# Shaping a nanobody against an Mth938-like protein

The target is an Mth938-like domain-containing protein from Alphaproteobacteria.

Target sequence: MIQMNINLSPVTVKEYQFIQTYGDETFRISDIRYEGSVIVFPKKTIQWGVVSPESITIDSLKPIIFGSEKIRILLIGCGQEYKNLEQGIDSELRNHGIFCEWMNTGAACRTFNVLMAEARDAAAALIAI

Starting nanobody, numbered sequentially along the chain: QVQLVESGGGLVQAGGSLRLSCAASGSTSGINQNGWYRQAPGKERELVAAISSNGTLTYYADSVKGRFTISRDNAKNTVYLQMNSLKPEDTAVYYCAATEGRDYKYYWGQGTQVTVSS

Predicted complex (target, then binder):
Amino acid sequence: MIQMNINLSPVTVKEYQFIQTYGDETFRISDIRYEGSVIVFPKKTIQWGVVSPESITIDSLKPIIFGSEKIRILLIGCGQEYKNLEQGIDSELRNHGIFCEWMNTGAACRTFNVLMAEARDAAAALIAI
Amino acid sequence: QVQLVESGGGLVQAGGSLRLSCAASGSTSGINQNGWYRQAPGKERELVAAISSNGTLTYYADSVKGRFTISRDNAKNTVYLQMNSLKPEDTAVYYCAATEGRDYKYYWGQGTQVTVSS
């Protein structure tokens, strides 16, 4: 049997995480499976206690604002479909130098991987789908 | 250029209290966060508490939540950490930090020793 899964592209920075799969309320991130919503940083993943886009608050995003990793870009994966939320989250994040982009969870996963390939200071807060 | 000076550390028995102060001087207009970090021997420096420059948003590590309170006095350019119900595990050098958000530049104090005896 031949394994053809070694990737020698620029995205193989050993310490940076990449999202491999999503769905069925789980994520596979750098060979580790996580159940439920997560916040994915370049070098770690944490559980996120948010299950719907309406439950997203600035309080739930404090790990990004006050975390040890520098984050300039936050991708917010809102679940199955994009939702625009009216909570002032964008302006509060900008006060801390963080630009956020709202999109569905699948798009956020793919965009996070692109940003990791570019070694950008980005995180993804992802509602499980 | 921001200079930070910590004070208020010392030796205290378990269950006691200390108040740390961090006085800031210099060009502070770009600072968007202040924080207290600690480093115990042989461990990495960890964030203990943080406060936004306008005072509206605070953060606490789980290990100190409910026992420690961060606050600021803008008239004195000073950030405080009130530490109550101290435990031997809280023994560390405590550093105050200020963060310039646009450039993610950190300014650090010299550190102040906190020792909690059992």
């Amino acid at each position: 049997m031949i394994q053809m899964n070694i990737n020698l592209s620029p995205v193989t920075v050993k310490e940076y995480q990449f999202i491999q799969t999503y769905g069925d309320e789980t994520f596979r991130i750098s060979d580790i499976r996580y159940e439920g919503s997560v916040i994915v940083f370049p070098k770690k993943t944490i559980q996120w206690g948010v299950v719907s886009p309406e439950s997203i608050t600035i309080d739930s995003l404090k790990p990004i604002i006050f975390g040890s990793e520098k984050i300039r870009i936050l991708l917010i994966g809102c679940g199955q479909e994009y939702k625009n939320l009216e909570q002032g989250i964008d302006s509060e994040l900008r006060n801390h130098g963080i630009f956020c982009e709202w999109m569905n969870t699948g798009a956020a996963c793919r965009t996070f991987n692109v940003l990791m390939a570019e070694a950008r200071d980005a995180a993804a807060a992802l509602i499980a789908i | 250029q921001v200079q930070l000076v910590e004070s208020g550390g010392g030796l205290v028995q378990a269950g006691g209290s200390l108040r740390l102060s961090c006085a800031a001087s210099g060009s502070t207009s770009g600072i968007n966060q202040n924080g207290w970090y600690r480093q115990a021997p042989g461990k990495e420096r960890e964030l203990v508490a943080a406060i936004s420059s306008n005072g509206t948003l605070t953060y606490y590590a789980d290990s100190v939540k409910g026992r420690f309170t961060i606050s600021r006095d803008n008239a004195k350019n000073t950030v405080y950490l009130q530490m109550n119900s101290l435990k031997p595990e809280d023994t560390a050098v405590y550093y105050c930090a200020a963060t310039e958000g646009r450039d993610y530049k950190y300014y650090w104090g010299q550190g102040t020793q906190v020792t909690v005896s059992s």

Every structure here is computed, and every effect on binding is a prediction drawn from the modelled interface, not a measurement.

## 1. Positions 32, 57 and 104

Do phenylalanine in place of the nanobody's Asn32, glutamine in place of Leu57 and valine in place of Tyr104 improve or spoil binding? They are predicted to spoil it, so the starting design remains our template.

Originally, Asn32 hydrogen-bonds to the backbone of the target's Asn95, Leu57 rests against its Lys62, Ile65 and Phe66, and Tyr104 lies along its Lys70, Ile71 and Arg72. The variant cannot be placed reliably, and no single mutation can be blamed.

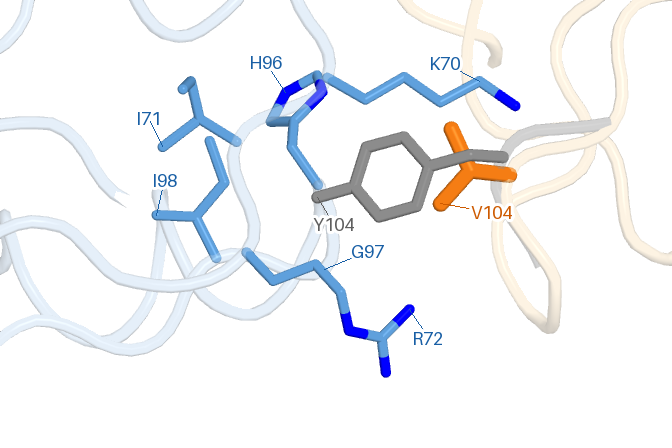
Valine (orange) in place of Tyr104 (gray), overlaid on the earlier pose, with target residues including Lys70, Ile71 and Arg72 in blue. Each close-up shows one of several predicted models, with close polar atoms joined by dashes; the discussion ignores those that don't recur across predictions.

## 2. Position 50

Does isoleucine in place of Ala50 give the target a stronger partner? No, a weaker one is predicted.

This CDR2 alanine touches the target's Phe66. The variant finds no dependable pose, perhaps because a branched side chain crowds that ring.

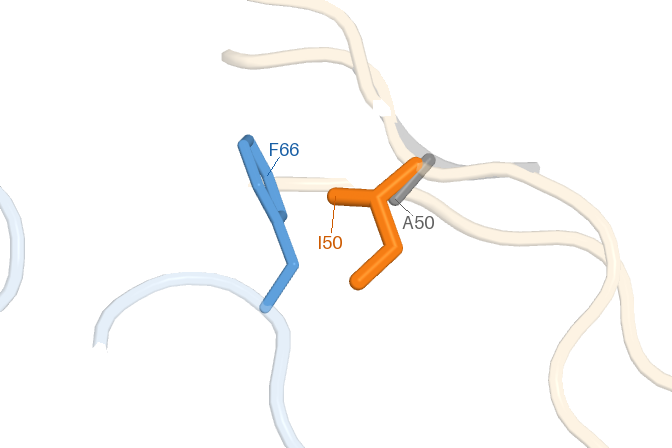
Isoleucine in place of Ala50, overlaid on the earlier pose beside the target's Phe66.

## 3. Positions 103 and 106

Suppose we put asparagine in place of Asp103 and phenylalanine in place of Tyr106: is that an upgrade? No, a predicted downgrade.

These CDR3 residues only graze the target's Lys70 and Gly67, respectively, yet the variant's placement becomes uncertain. Such faint contacts do not explain the loss.

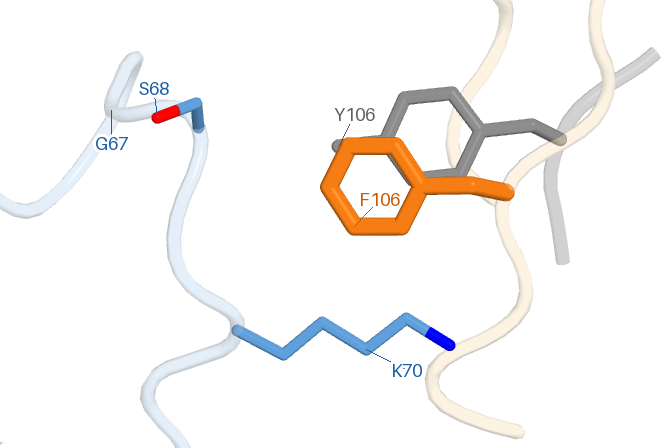
Phenylalanine in place of Tyr106, near the target's Gly67, Ser68 and Lys70.

## 4. Position 99

With arginine in place of Thr99, is binding increased, decreased or unchanged? Greatly increased, by prediction, and this variant becomes the template.

The CDR3 threonine has no consistent contact, whereas arginine hydrogen-bonds to the backbone of the target's Ile65 and Gly67. Its length and hydrogen-bond donors probably let it reach carbonyls that threonine cannot. The nanobody's Tyr104 also gains the target's Glu69, although Asn32 and Gln33 lose their hold on the target's Asn95 and His96.

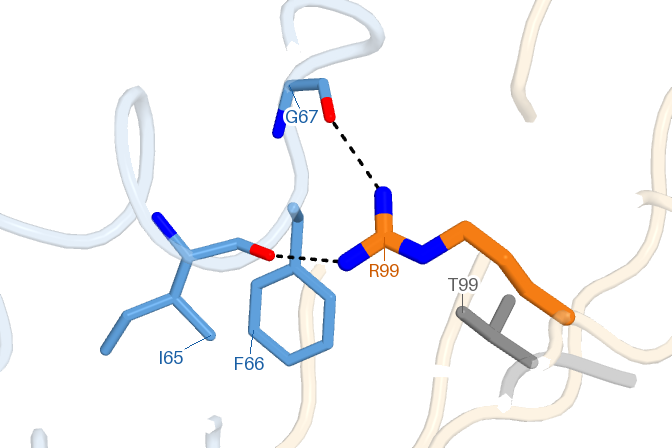
Arginine in place of Thr99, with the target's Ile65, Phe66 and Gly67.

## 5. Position 104

Does glutamate in place of Tyr104 tend to help or harm binding? It is expected to harm it badly.

The tyrosine now covers the target's Ser68, Glu69 and Lys70; glutamate keeps only Lys70. The nanobody's Arg99 also loses its backbone bonds. A negative charge seems a poor substitute for a broad ring here, even beside a lysine.

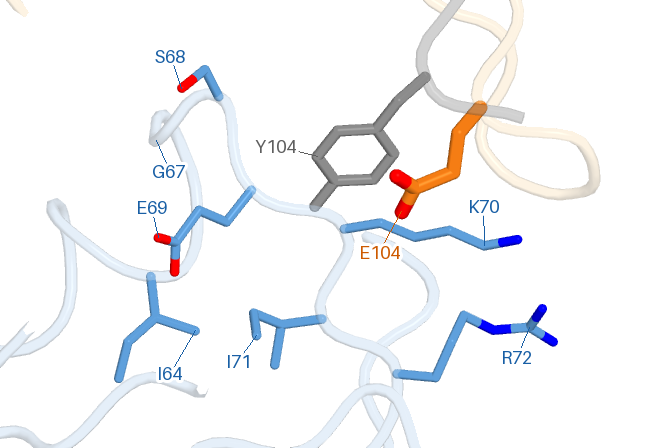
Glutamate in place of Tyr104, by the target's Ser68, Glu69 and Lys70.

## 6. Positions 33 and 104

Would serine in place of Gln33 and threonine in place of Tyr104 make a stronger partner? No, a far weaker one in the prediction.

Gln33, in CDR1, bonds to the backbone of the target's Ile65 and leans on its Phe66. No trustworthy pose emerges with the shorter side chains. Lost reach at position 33, lost ring surface at 104, or both could be responsible.

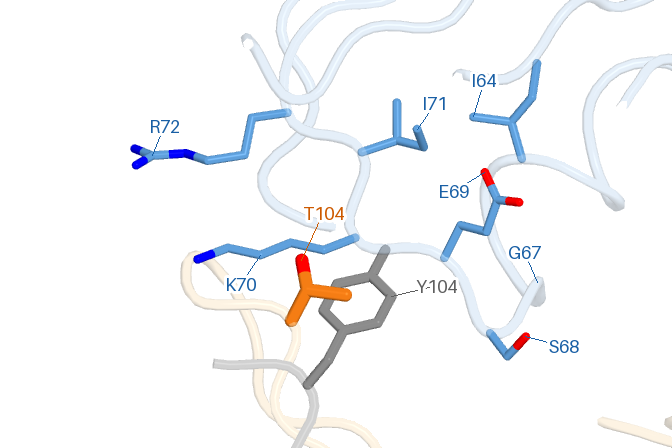
Threonine in place of Tyr104, near the target's Ser68, Glu69 and Lys70.

## 7. Position 59

What if we try isoleucine in place of Tyr59: an upgrade? More of a wash, computationally, so tyrosine stays.

Both side chains sit against the target's Phe66. This CDR2 position apparently needs hydrophobic contact more than a ring or hydroxyl.

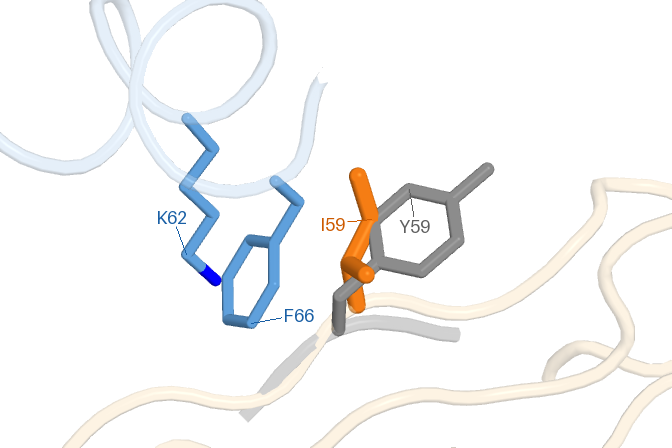
Isoleucine in place of Tyr59, with the target's Lys62 and Phe66.

## 8. Position 52

Does asparagine in place of Ser52 raise binding, lower it or leave it alone? Predicted binding is essentially unchanged, and the template stands.

The CDR2 serine just brushes the target's Phe66 and His96. Asparagine hydrogen-bonds to its Glu92, while the nanobody's Asn32 and Gln33 pick up His96. Added contacts evidently do not guarantee a gain.

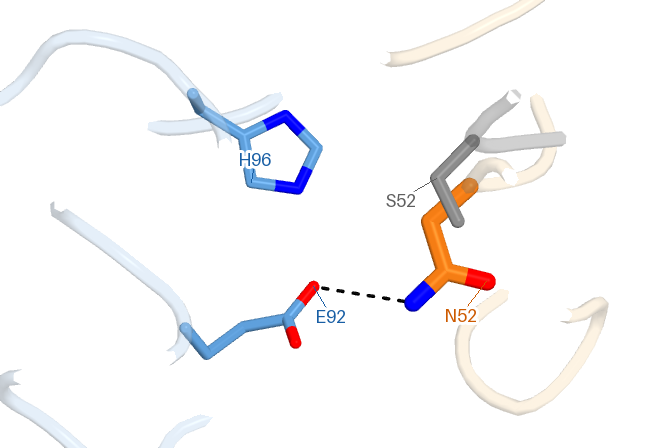
Asparagine in place of Ser52, with the target's Glu92 and His96.

## 9. Positions 104 and 106

Do glutamate in place of Tyr104 and tryptophan in place of Tyr106 improve or spoil binding? They spoil it severely in the model.

Glutamate again holds only the target's Lys70, and the nanobody's Arg99 loses its bond to the target's Gly67. Tyr106 skims the target's Gly67 and Ser68, but tryptophan makes no lasting contact, offering no apparent compensation.

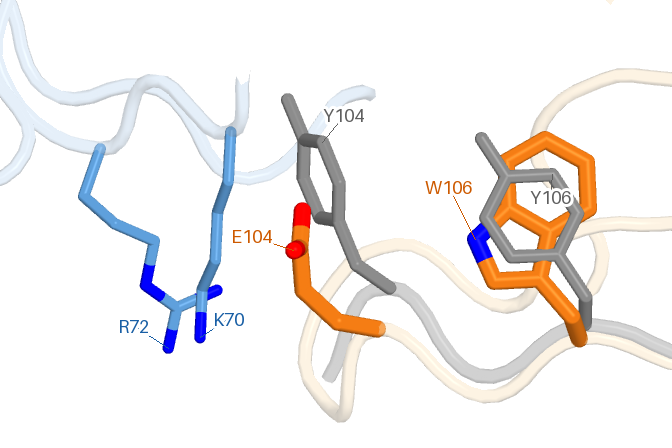
Glutamate in place of Tyr104 and tryptophan in place of Tyr106 near the target's Lys70 and Arg72, with the old binder overlaid on the new pose.

## 10. Positions 33 and 104

Does the target get a stronger partner with isoleucine in place of Gln33 and tryptophan in place of Tyr104? No, we expect a weaker one.

Isoleucine nestles against the target's Ile65, Phe66 and His96, but its side chain cannot make glutamine's hydrogen bond. Tryptophan trades the target's Ser68 for Ile98, keeping Glu69 and Lys70. The missing bond is a plausible cause, though the pair cannot be separated.

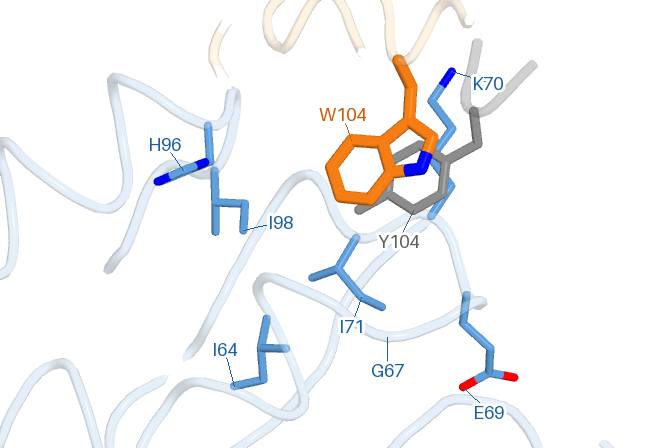
Tryptophan in place of Tyr104, with the target's Glu69, Lys70 and Ile98.

## 11. Position 104

Suppose we put asparagine in place of Tyr104: would that be an upgrade? No, a modelled downgrade.

Like glutamate, asparagine retains only the target's Lys70, and the nanobody's Gln33 regaining the target's His96 does not make up for it. Since a neutral replacement also suffers, losing the ring probably matters apart from charge.

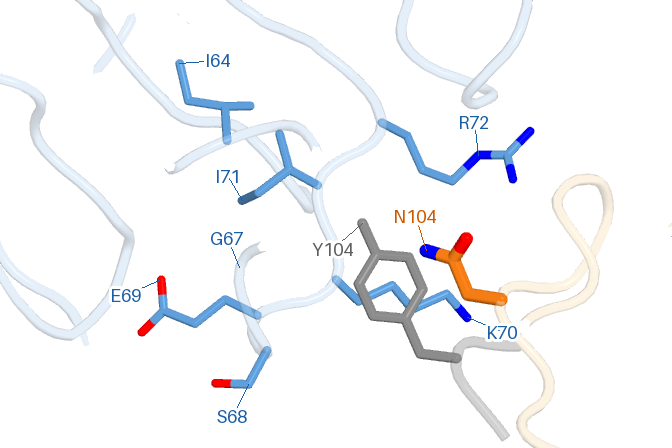
Asparagine in place of Tyr104, beside the target's Ser68, Glu69 and Lys70.

## 12. Positions 52 and 99

With leucine in place of Ser52 and methionine in place of Arg99, does binding rise, fall or hold? It is predicted to fall.

Leucine turns a glancing contact with the target's Phe66 into real packing. Methionine, however, gives up arginine's backbone bonds and merely grazes the target's His96. This suggests that position 99 needs donors as well as length, though leucine may share the blame.

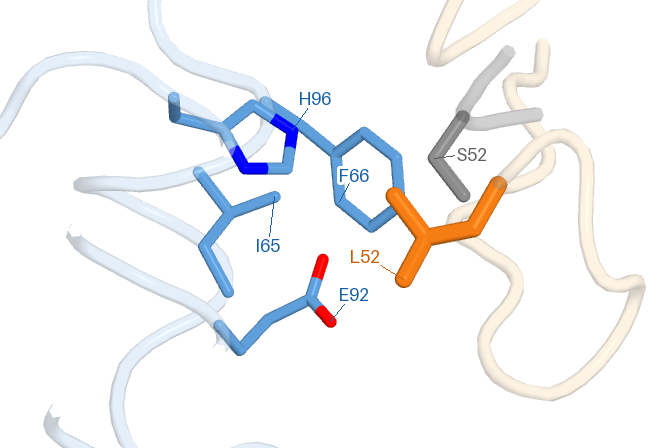
Leucine in place of Ser52, with the target's Ile65, Phe66, Glu92 and His96.

## 13. Positions 33, 50 and 56

Do methionine in place of Gln33, tyrosine in place of Ala50 and phenylalanine in place of Thr56 help or hurt? They hurt predicted binding greatly.

No convincing pose remains. The mutations remove side chains that hydrogen-bond to the target's Ile65 (from Gln33) and Glu92 (from Thr56), and put a bulky ring where alanine meets its Phe66. Any of these could matter.

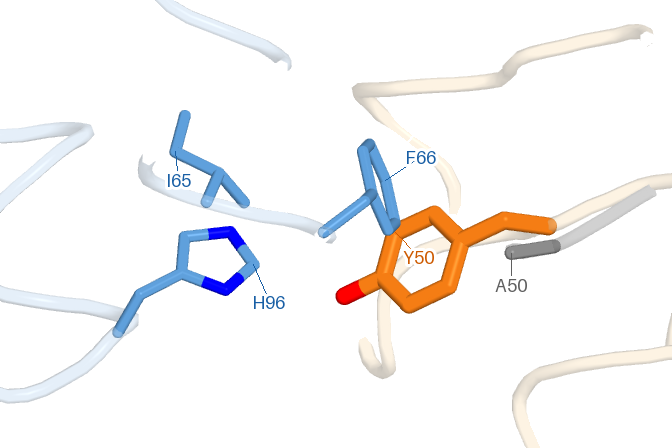
Tyrosine in place of Ala50, overlaid on the earlier pose near the target's Ile65, Phe66 and His96.

## 14. Positions 59, 103 and 104

Is the nanobody a stronger partner with phenylalanine in place of Tyr59, tyrosine in place of Asp103 and phenylalanine in place of Tyr104? No, a roughly equivalent one by prediction, so the template is kept.

Phe59 keeps the target's Phe66 and adds its Lys62, while position 103 stays peripheral. Phe104 covers the same target residues as tyrosine, suggesting that the hydroxyl is dispensable.

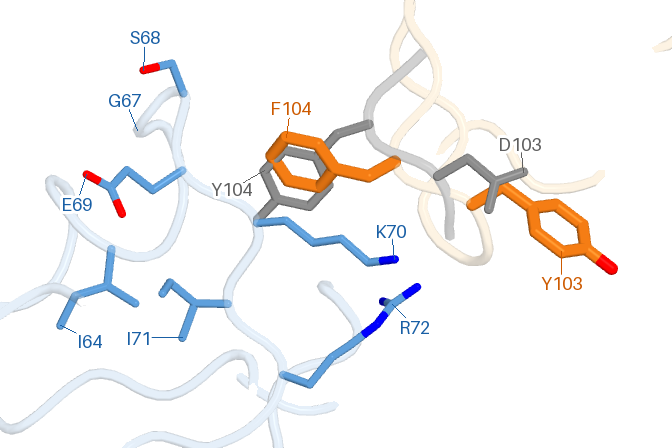
Phenylalanine in place of Tyr104 and tyrosine in place of Asp103, along the target's Ser68 to Arg72.

## 15. Positions 34, 101 and 104

Suppose we combine threonine in place of Asn34, serine in place of Gly101 and tryptophan in place of Tyr104: an upgrade? Yes, a predicted upgrade, and our new template.

Neither residue at position 34 engages the target. Gly101 hardly reaches the target's Arg72, whereas serine settles against its His96. Tryptophan contacts the target's Glu69, Lys70 and Ile98 and hydrogen-bonds to the His96 backbone, a bond absent in variant 10. A firmer grip around His96 may explain the gain, but no mutation earns sole credit.

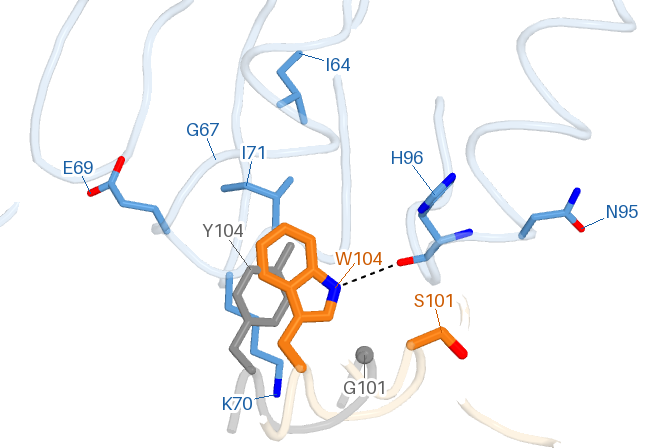
Tryptophan in place of Tyr104 and serine in place of Gly101, with the target's Glu69, Lys70 and His96.

## 16. Positions 32 and 52

Is binding increased, decreased or unchanged by serine in place of Asn32 and asparagine in place of Ser52? Increased, in the model, and both mutations join the template.

Asn32 simply rests on the target's His96; serine keeps that contact and adds a hydrogen bond. Asn52 again bonds to the target's Glu92. Alone it made little difference on the earlier template, so the benefit may come from Ser32 or from the combination.

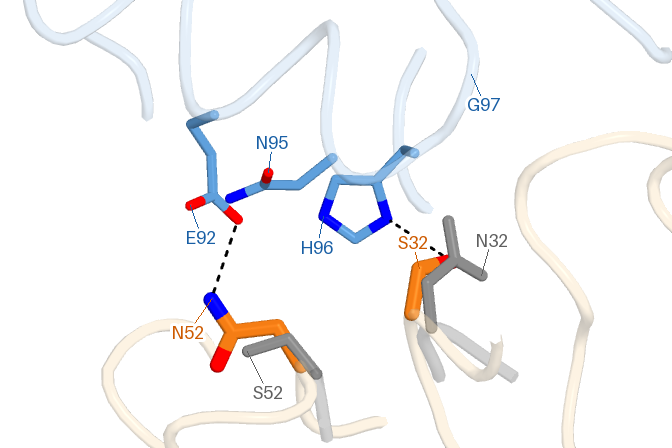
Serine in place of Asn32 and asparagine in place of Ser52, with the target's Glu92 and His96.

## 17. Position 59

Does leucine in place of Tyr59 improve or spoil binding? It seems to do neither in the prediction, and tyrosine stays.

Leucine keeps the target's Phe66 and adds its Lys62, again suggesting that various hydrophobic side chains serve here.

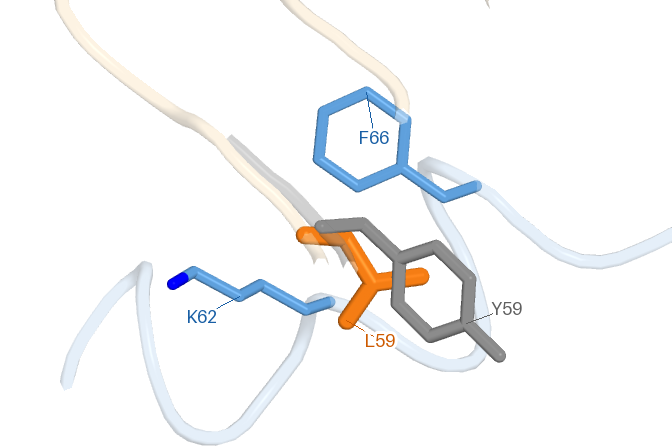
Leucine in place of Tyr59, with the target's Lys62 and Phe66.

## What does this target want from a binder?

The best design is variant 16, which carries Ser32, Thr34, Asn52, Arg99, Ser101 and Trp104. It has a confidently modelled interface and is predicted to bind far better than the start.

Its sequence: QVQLVESGGGLVQAGGSLRLSCAASGSTSGISQTGWYRQAPGKERELVAAINSNGTLTYYADSVKGRFTISRDNAKNTVYLQMNSLKPEDTAVYYCAARESRDWKYYWGQGTQVTVSS

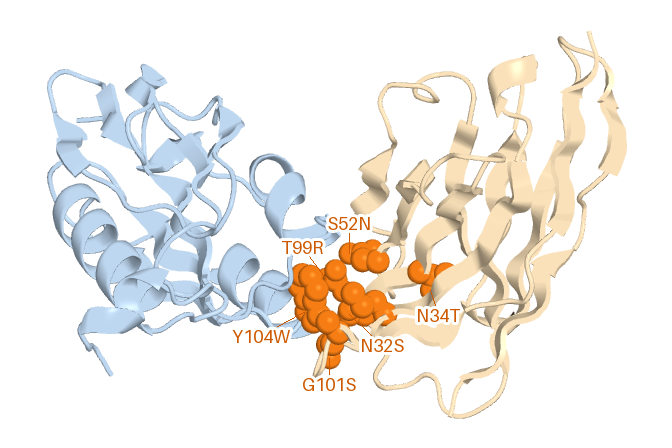
The final complex, with the target pale blue, the nanobody pale orange and side chains that differ from the start as orange spheres.

The predictions favor arginine at nanobody position 99, reaching the target's backbone at Ile65, and an aromatic ring at 104, against its Glu69 and Lys70. Around the target's Phe66, they favor a small residue at 50, the retained Leu57 and a hydrophobic side chain at 59. Polar residues complete the modelled interface: the nanobody's Gln33 bonds to the target's Ile65 and His96, Ser32 and Ser101 meet His96, and Asn52 bonds to Glu92.

They disfavor bulk at position 50 and small polar or acidic residues at 104. Replacing Gln33 or Arg99 with hydrophobic residues also looks unwise, although those mutations appear only in combinations.